The target is the RNA-binding protein KhpA from Bacteria.

Target sequence: MKTTLEKIIKNIVKNPSDVKITQEDSNNITKLIVNANKEDIGTIIGKQGRVIKAIKELVKVKAIKQNKYFEIQVSEK

Starting binder sequence: DQEEYEEEVLSTPRGRRLYKEVKKLLEDFGFDSENVPEFIRVLFALAFLAQRMRNPSPKAIKDIVKDILQ

Predicted starting complex, target first:
């Protein structure tokens, strides 16, 4: 899940070198913490959350294969 | 909403081109077309995101497709 999320986000942001993803596994839930440049937070989320929702649709494919649930948190660097 | 992604992607020549490329890649890598709702959700979500990529090369899109389908 982390690699998928990282590849997608680094392709859409202005500052790919500032992107850092931390994965924390607990039971059947994986928490993915995205740290990115302040300038890129709005890009990752998108108007009305449309970008982050599309990202979640792709990550969900991996989550299902791994039989896990996931959460994504987006934060400033 | 999936309908919103479909309308946005298919409304422009660039969006339609990216849709076709993503669709071909998903099919070539064996995404199960028997699960039509999942295939459609993934297709349009990726096409929507590809429009927002700073450099949406065939290689960049292919790498993402390979990763999600492993």
């Amino acid at each position: 899940m982390k690699t998928t999320l990282e590849k997608i986000i680094k392709n859409i942001v202005k500052n790919p070198s500032d992107v850092k993803i931390t994965q924390e596994d607990s039971n059947n839930i994986t928490k993915l913490i995205v740290n990115a440049n302040k300038e890129d937070i709005g890009t990752i989320i998108g108007k009305q959350g449309r970008v982050i929702k599309a990202i979640k649709e792709l990550v969900k494919v991996k989550a299902i294969k791994q039989n896990k649930y996931f959460e994504i948190q987006v934060s400033e660097k | 909403d999936q309908e919103e992604y479909e309308e946005e992607v298919l409304s422009t020549p660039r969006g339609r081109r990216l849709y076709k490329e993503v669709k071909k890649l998903l099919e070539d890598f064996g995404f199960d077309s028997e699960n039509v709702p999942e295939f459609i959700r993934v297709l349009f979500a990726l096409a929507f995101l590809a429009q927002r990529m700073r450099n949406p090369s065939p290689k960049a899109i292919k790498d993402i497709v390979k990763d999600i389908l492993q």

Every structure and every binding outcome on this page was computed; nothing was measured.

## Trial 1: Phe48→Trp, Met53→Thr, Ile68→Trp

Note re Phe48→Trp, Met53→Thr and Ile68→Trp: together they weakened predicted affinity for the target by a large margin, so the starting design stayed the current lead. In that lead, the binder's Phe48 (helix 3) packed on the target's Arg50, Val51 and Ala54, Met53 (the loop after it) packed on Asn11, and Ile68 (helix 4) made only light contacts around Leu58 and Val61. The variant had no reliable modelled placement, so its new contacts were unknown. The extra bulk of two tryptophans may have been hard to fit, but the three mutations were not separated.

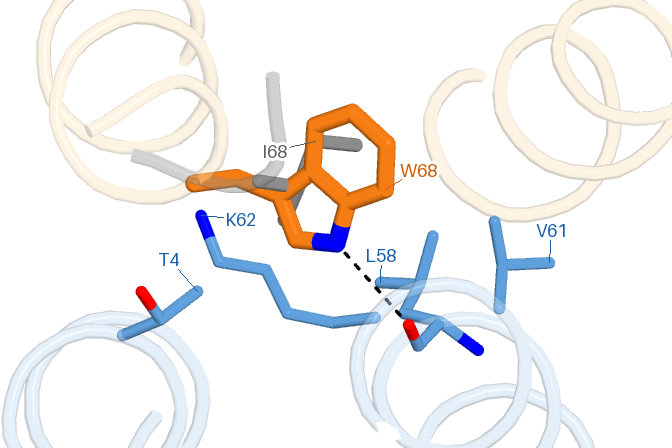
Close-up of Ile68→Trp, with the old side chain in gray, the new one in orange and the target's Thr4, Leu58, Val61 and Lys62 in blue. In every panel, a dashed line is a polar contact in that particular model; the text counts only contacts that most of the models share.

## Trial 2: Ala45→Glu, Leu49→Phe, Arg52→Glu

The variant with Ala45→Glu, Leu49→Phe and Arg52→Glu was compared with the current lead, and its predicted binding was judged far worse. All three positions lie on the binder's helix 3. Ala45 had packed on the target's Ala54 and Glu57, and Leu49 on Ala54, Ile55 and Leu58, while Arg52 sat near Arg50, a like charge. Glu52 would have swapped that for an opposite charge, yet the design still fell. One likely cost was Glu45, which put a negative charge where the target already had Glu57. The model could not settle on a pose, so this remains a guess. The lead was unchanged.

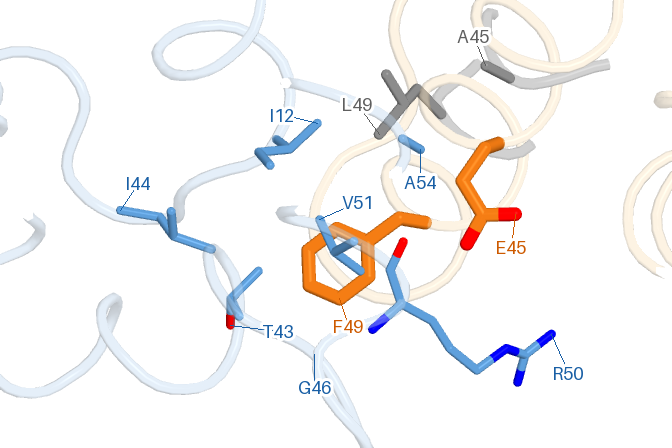
Close-up of Leu49→Phe and Ala45→Glu laid onto the earlier design's pose, with the target's Arg50, Val51 and Ala54 among the residues drawn.

## Trial 3: Glu4→Pro, Arg52→Asn, Ala60→Pro

With Glu4→Pro, Arg52→Asn and Ala60→Pro installed, the binder proved a far inferior one by prediction, and none of the three was kept. Glu4, in the loop before helix 1, had lightly touched the target's Arg50, Arg52 sat close to that same arginine, and Ala60, on helix 4, brushed Asn11. None was a major contact, so the lost interactions alone do not explain the size of the drop. Proline commonly disrupts helices, and Pro60 may have done so here. The complex was not modelled with enough certainty to check.

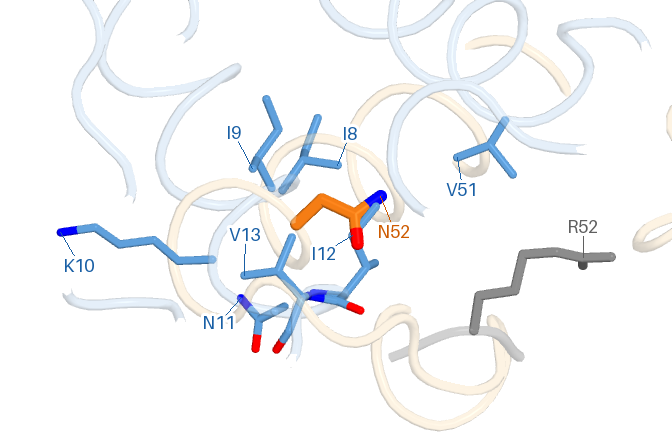
Close-up of Arg52→Asn laid onto the earlier design's pose, with the target's Asn11, Ile12 and Val51 among the residues drawn.

## Trial 4: Met53→Val, Asp67→Ser

Introducing Met53→Val and Asp67→Ser into the binder left its predicted affinity for the target about the same, and the lead was retained. Val53 still packed on the target's Asn11. On helix 4, Asp67 had hydrogen-bonded to Thr4 and packed on Thr4 and Lys7. Ser67 kept all of that, along with the backbone hydrogen bond to Lys62, and added a backbone hydrogen bond to Thr4. Nearby, Ile68 now packed on Leu58 and Val61. Serine, small and polar, apparently served this site without aspartate's charge.

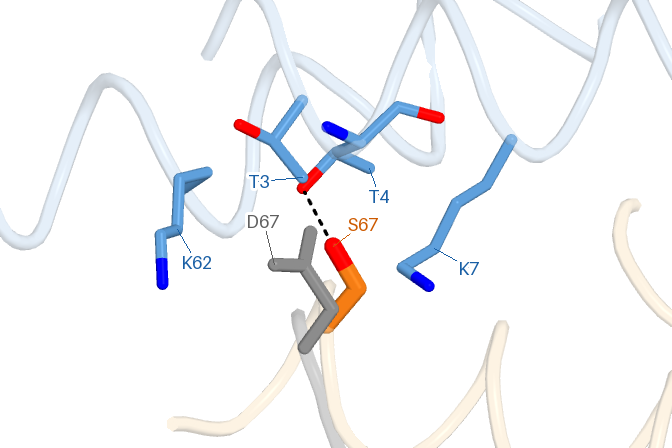
Close-up of Asp67→Ser beside the target's Thr3, Thr4, Lys7 and Lys62.

## Trial 5: Val42→Ala, Met53→Val

The Val42→Ala and Met53→Val pair greatly reduced predicted affinity for the target, and neither mutation was carried forward. Val42, on the binder's helix 3, had lightly touched the target's Leu58 and Val61, and Ala42 did the same. Val53 again packed on Asn11, but the neighboring Arg54 lost its backbone-to-backbone hydrogen bond with that residue. Some packing was gained elsewhere, including Ala45 on Leu58. Alanine's smaller greasy surface may have hurt, although the contacts at position 42 hardly showed it.

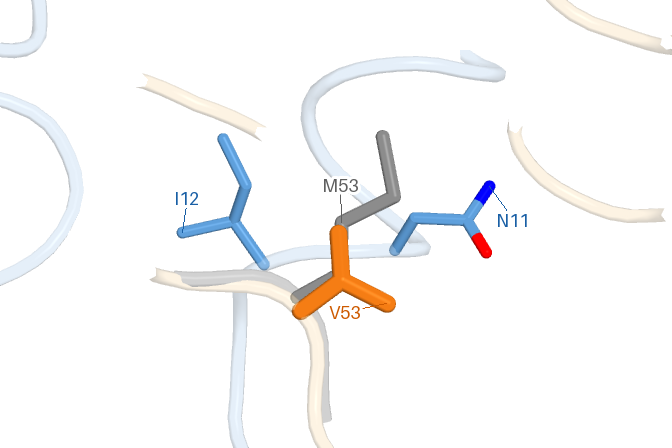
Close-up of Met53→Val beside the target's Asn11 and Ile12.

## Trial 6: Arg52→His, Ile64→Val, Ile68→Arg

Entry type: variant. Change: Arg52→His, Ile64→Val, Ile68→Arg. Verdict: strongly destabilizing for binding, by prediction, with the lead left in place. In the lead, the binder's Ile64 (helix 4) packed on the target's Ile8, and Ile68, one turn further along, lay lightly against Leu58 and Val61 with Lys62 and Lys65 close by. Arg68 would have brought a positive charge toward those two lysines, a probable source of repulsion. No dependable pose came out, so the share of each mutation is unknown.

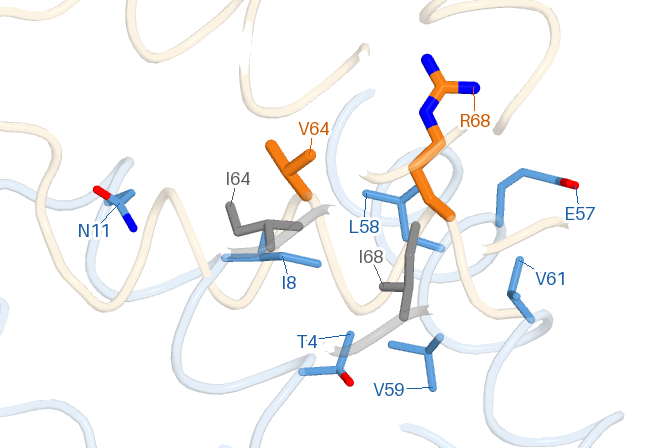
Close-up of Ile68→Arg and Ile64→Val laid onto the earlier design's pose, with the target's Thr4, Ile8, Leu58 and Val61 among the residues drawn.

## Trial 7: Ala45→Met, Leu46→Trp, Asp63→Tyr

Note re Ala45→Met, Leu46→Trp and Asp63→Tyr: predicted affinity for the target was much weaker, and the lead held. This was despite more contact at every mutated position. On helix 3, Met45 added the target's Leu58 to Ala54 and Glu57, and Trp46 reached Ile8 as well as Leu58. On helix 4, Tyr63 packed on Lys7, which Asp63 had only grazed. At the other end of the interface, though, the binder's Tyr5 lost both its hydrogen bond to the backbone of Ala54 and its packing there. The added bulk probably came at the expense of that contact.

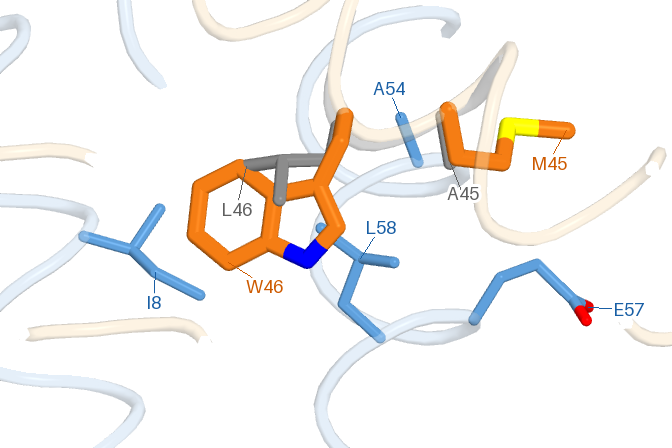
Close-up of Ala45→Met and Leu46→Trp beside the target's Ile8, Ala54, Glu57 and Leu58.

## Trial 8: Met53→Leu, Asp67→Asn

The Met53→Leu, Asp67→Asn variant was set against the current lead, and its predicted binding was judged worse, so both mutations were dropped. Leu53 still packed on the target's Asn11. Asn67 kept its hydrogen bonds to Thr4 and Lys62 and also packed on Thr3. Ile68 gained packing on Leu58 and Val61, but Ile64 lost its packing on Ile8. That lost greasy contact may have contributed. The mutated positions themselves offered no clear reason.

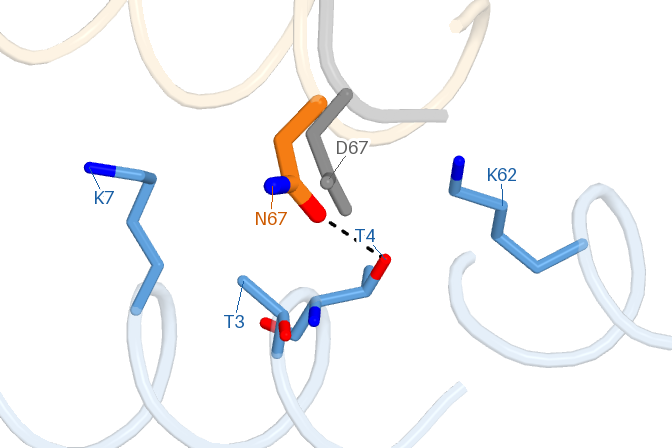
Close-up of Asp67→Asn beside the target's Thr3, Thr4, Lys7 and Lys62.

## Trial 9: Arg52→Val, Met53→Val

With Arg52→Val and Met53→Val installed, the binder was predicted to be a far inferior one, and the lead did not change. Val52 removed the positive charge near the target's Arg50 and only grazed Val51. Val53 shifted its packing from Asn11 to Ile12, and Arg54 lost its backbone-to-backbone hydrogen bond with Asn11. Asp67 gained a salt bridge with Lys7 but gave up its hydrogen bond to the backbone of Thr4. The weakened hold on Asn11 was a plausible part of the loss.

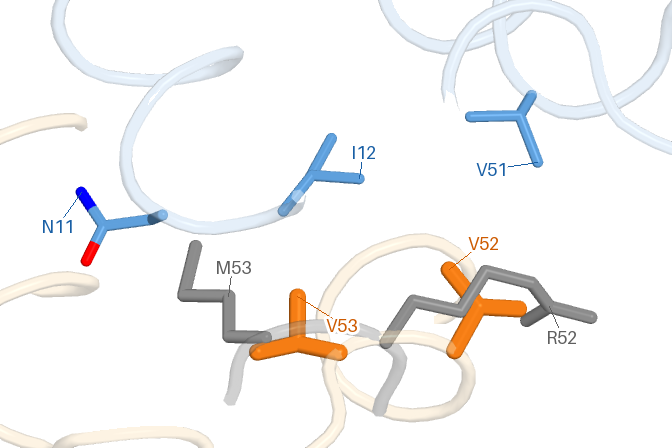
Close-up of Met53→Val and Arg52→Val beside the target's Asn11, Ile12 and Val51.

## Trial 10: Asn35→Arg, Leu46→Phe

Introducing Asn35→Arg and Leu46→Phe into the binder left its predicted affinity for the target about where it was, and the lead stayed. Residue 35, in a loop, had no steady contact with the target before or after. On helix 3, Phe46 packed on the target's Leu58 just as Leu46 had, one greasy side chain standing in for another. Val42 gained packing on Val61, and Asp63 formed a salt bridge with Lys7, but these extras brought no overall predicted gain.

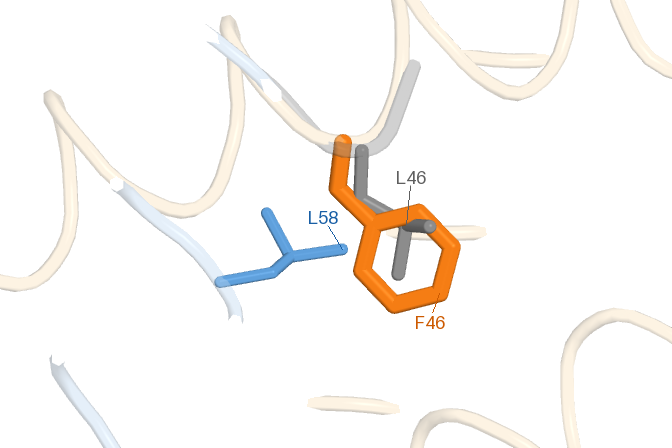
Close-up of Leu46→Phe beside the target's Leu58.

## Trial 11: Leu69→Asp, Gln70→Trp

The Leu69→Asp and Gln70→Trp substitutions reduced predicted affinity for the target, and the lead was kept. Both sit at the end of the binder, where helix 4 runs into the tail. Leu69 had lightly touched the target's Lys65, and Asp69 did no more. Trp70 kept a light touch on Lys65 but lost the one on Lys62. Elsewhere Asp67 gained a salt bridge with Lys7, Glu4 packed on Arg50 and Ile68 packed on Leu58. The contacts therefore do not explain the drop.

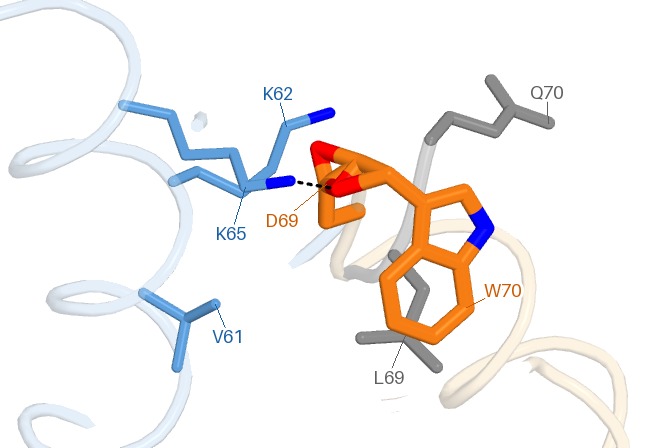
Close-up of Gln70→Trp and Leu69→Asp beside the target's Val61, Lys62 and Lys65.

## Trial 12: Glu4→Asp, Ile64→Val

Entry type: variant. Change: Glu4→Asp, Ile64→Val. Verdict: roughly neutral for binding, by prediction, and the lead remained. Asp4 lightly touched the target's Arg50 as Glu4 had, with the same negative charge. On helix 4, Val64 still packed on Ile8, so the slightly smaller greasy side chain seemed to be enough there. Asp67 gained a salt bridge with Lys7, and Ile68 packed on Leu58 and Val61.

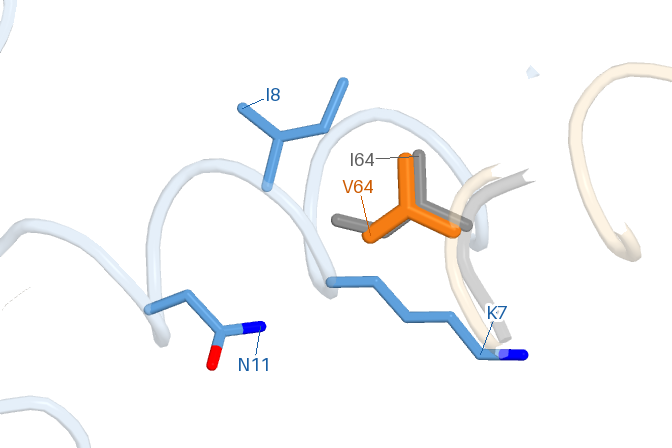
Close-up of Ile64→Val beside the target's Lys7, Ile8 and Asn11.

## Trial 13: Phe48→Tyr, Arg52→Gln

Note re Phe48→Tyr and Arg52→Gln: predicted affinity for the target was left much as it was, and the lead stood. Tyr48 packed on the target's Arg50, Val51 and Ala54 exactly as Phe48 had, which fits one aromatic ring replacing another. Gln52 took the like charge away from Arg50 and lightly touched Ile12 and Val51. Relieving that charge brought no visible benefit.

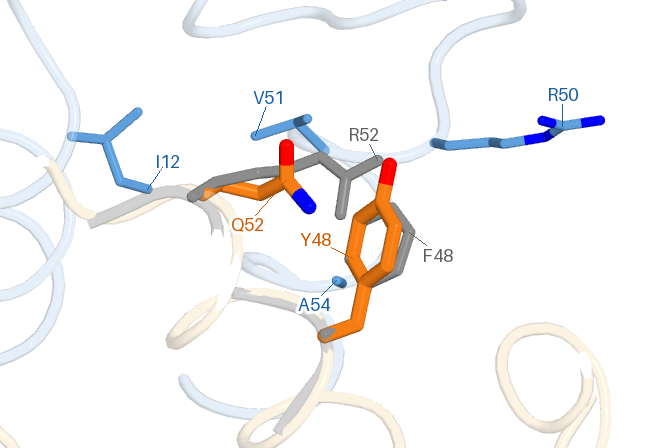
Close-up of Phe48→Tyr and Arg52→Gln beside the target's Ile12, Arg50, Val51 and Ala54.

## Trial 14: Asp63→Ser, Ile64→Val

The Asp63→Ser, Ile64→Val variant was compared with the current lead, and its predicted binding was judged about equivalent, so nothing was carried forward. Both residues lie on helix 4. Ser63 hydrogen-bonded to the target's Lys7, which Asp63 had barely met. Val64 packed on Lys7 instead of Ile8, and Leu69 gained a backbone hydrogen bond to Lys65. The new polar contact may have offset the lost packing on Ile8.

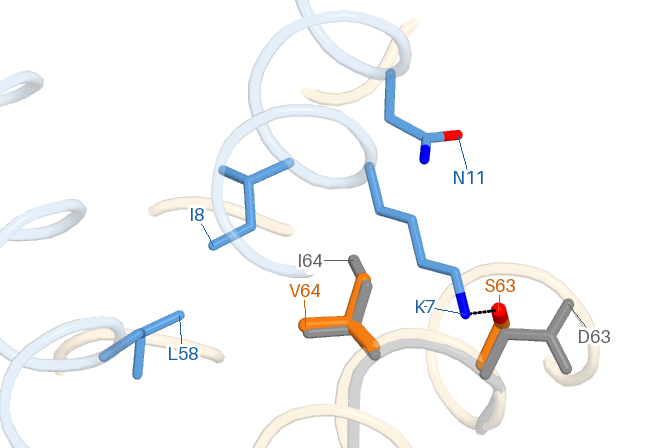
Close-up of Ile64→Val and Asp63→Ser beside the target's Lys7, Ile8, Asn11 and Leu58.

## Trial 15: Arg41→Lys, Leu46→Lys

With Arg41→Lys and Leu46→Lys installed, the binder came out far inferior by prediction, and the lead was untouched. On helix 3, Arg41 had formed a salt bridge with the target's Glu57, and Leu46 had packed on Leu58. Lys41 would have kept the positive charge, whereas Lys46 put a charged side chain against a greasy one. The second change looks the likelier problem, but the modelled pose was too uncertain to confirm it.

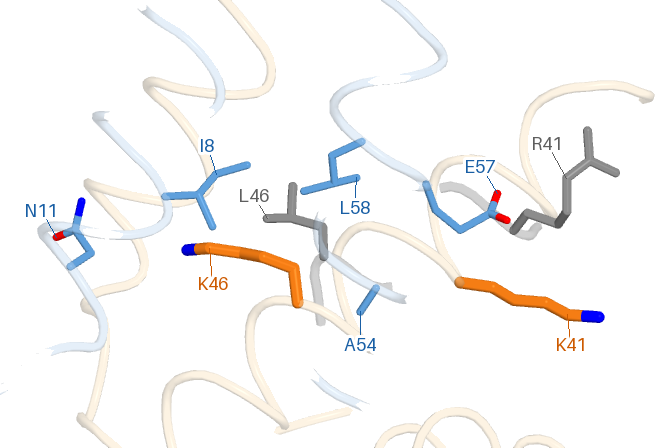
Close-up of Leu46→Lys and Arg41→Lys laid onto the earlier design's pose, with the target's Ile8, Ala54, Glu57 and Leu58 among the residues drawn.

## Trial 16: Glu8→Asp, Lys20→Arg, Asp67→Ser

Introducing Glu8→Asp, Lys20→Arg and Asp67→Ser into the binder increased its predicted affinity for the target, and all three became part of the new current lead. On helix 1, the shorter Asp8 only grazed the target's Arg50, where Glu8 had made a salt bridge. Residue 20, on helix 2, had no steady contact either way. Ser67 kept its hydrogen bonds to Thr4 and added one from its backbone, while Ile68 packed on Leu58 and Val61. The fuller helix 4 contact may have helped, but much the same contacts had appeared in Trial 4 without a gain, so the credit stays shared.

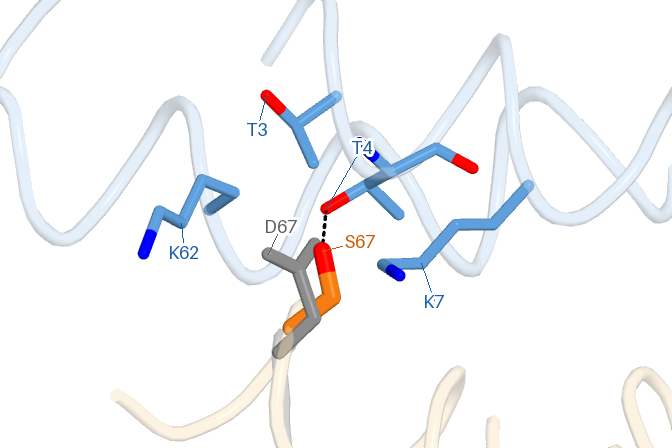
Close-up of Asp67→Ser beside the target's Thr3, Thr4, Lys7 and Lys62.

## Trial 17: Glu38→Arg, Leu46→Phe

The Glu38→Arg and Leu46→Phe substitutions enhanced predicted affinity for the target, and both joined the lead. Both are on helix 3. Arg38 touched the target's Val61 and Ile64 as lightly as Glu38 had, and Phe46 still packed on Leu58. The visible gains were at the other end of the binder: Glu4 formed a salt bridge with Lys53 and a backbone hydrogen bond to Arg50, and Tyr5 packed on Arg50. Ser67 lost its hydrogen bond to the backbone of Thr4. The new contacts with Arg50 and Lys53 plausibly contributed, though how the mutations led to them is unclear.

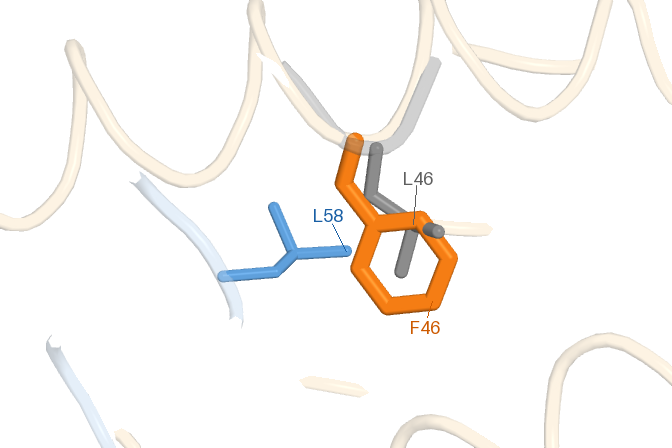
Close-up of Leu46→Phe beside the target's Leu58.

## Trial 18: Val42→Ala, Phe44→Leu, Ile64→Val

Entry type: variant. Change: Val42→Ala, Phe44→Leu, Ile64→Val. Verdict: destabilizing for binding, by prediction, so the lead from Trial 17 was kept. In that lead, Val42 packed on the target's Val61, and Ala42 was reduced to light touches on Val61 and Leu58. Residue 44 had no steady target contact before or after, and Val64 still packed on Ile8. The smaller side chain at position 42 was the clearest local loss, although Phe44→Leu was not tested apart from it.

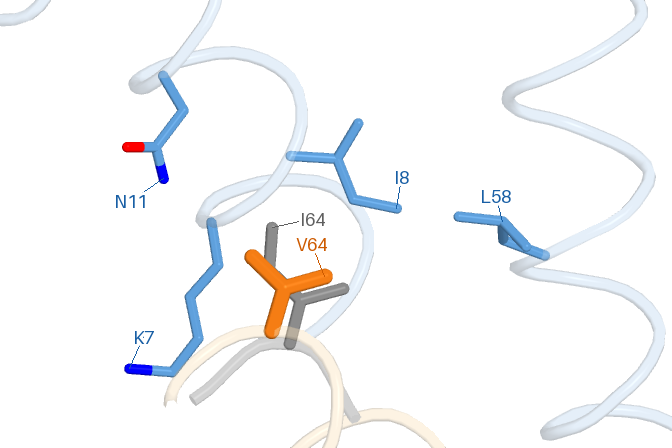
Close-up of Ile64→Val beside the target's Lys7, Ile8, Asn11 and Leu58.

## Trial 19: Val42→Ala, Met53→Val

Note re Val42→Ala and Met53→Val: on the improved lead, the pair again weakened predicted affinity for the target by a large margin, and neither was adopted. Val42 had packed on the target's Val61 and Met53 on Asn11. Both replacements were smaller, which may have thinned the packing, but the model gave no pose firm enough to show what replaced it.

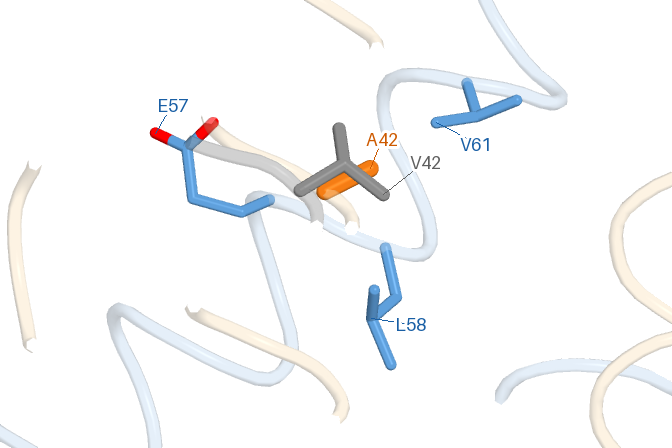
Close-up of Val42→Ala beside the target's Glu57, Leu58 and Val61.

## Best design

The lead from Trial 17 was the best overall by prediction. It differed from the start by Glu8→Asp, Lys20→Arg, Glu38→Arg, Leu46→Phe and Asp67→Ser. In its final model, Asp8 did form a salt bridge with the target's Arg50.

Final binder sequence: DQEEYEEDVLSTPRGRRLYREVKKLLEDFGFDSENVPRFIRVLFAFAFLAQRMRNPSPKAIKDIVKSILQ

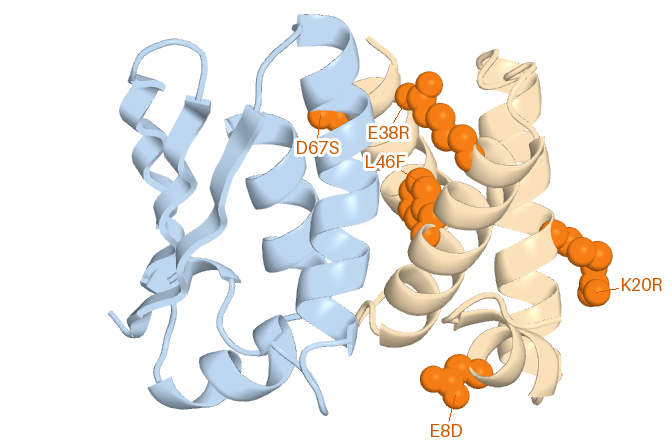
The whole final complex, with the target in pale blue, the binder in pale orange and the side chains that differ from the start as orange spheres.

## What this target wants from a binder

The predictions favored a greasy helix 3 laid against the target's Ala54, Leu58 and Val61. Position 48 called for an aromatic ring: Phe and Tyr both served, while Trp appeared only in a design that failed badly. Position 46 accepted Leu or Phe against Leu58, and designs with Trp or Lys there did much worse. Position 42 seemed to need at least valine, since all three designs with Ala42 lost ground, always alongside other changes. Position 45 was best left as a small alanine, and Leu49 was best kept, though each was tested only in company.

On helix 4, position 64 needed a modest greasy side chain, Ile or Val, near Ile8. Position 67 suited a small polar residue facing Thr4 and Lys7: Ser appeared in a neutral design and an improved one, and Asn in a worse one. Ile68 was best kept greasy and away from extra positive charge, given Lys62 and Lys65 nearby.

Around the edges, acidic residues at positions 4 and 8 suited Arg50 and Lys53, and Arg41 paired with Glu57. Tyr5 and Arg54 made recurring contacts but were never mutated, so their importance is only inferred. Met53 was the safest choice beside Asn11, as Val was tolerated once and otherwise appeared in losing pairs. At position 52, removing the like charge near Arg50 never produced a predicted gain. The predictions advise against proline within helix 4, large additions to helix 3 and charge placed against Leu58, with the caution that most of these changes were tested in combination.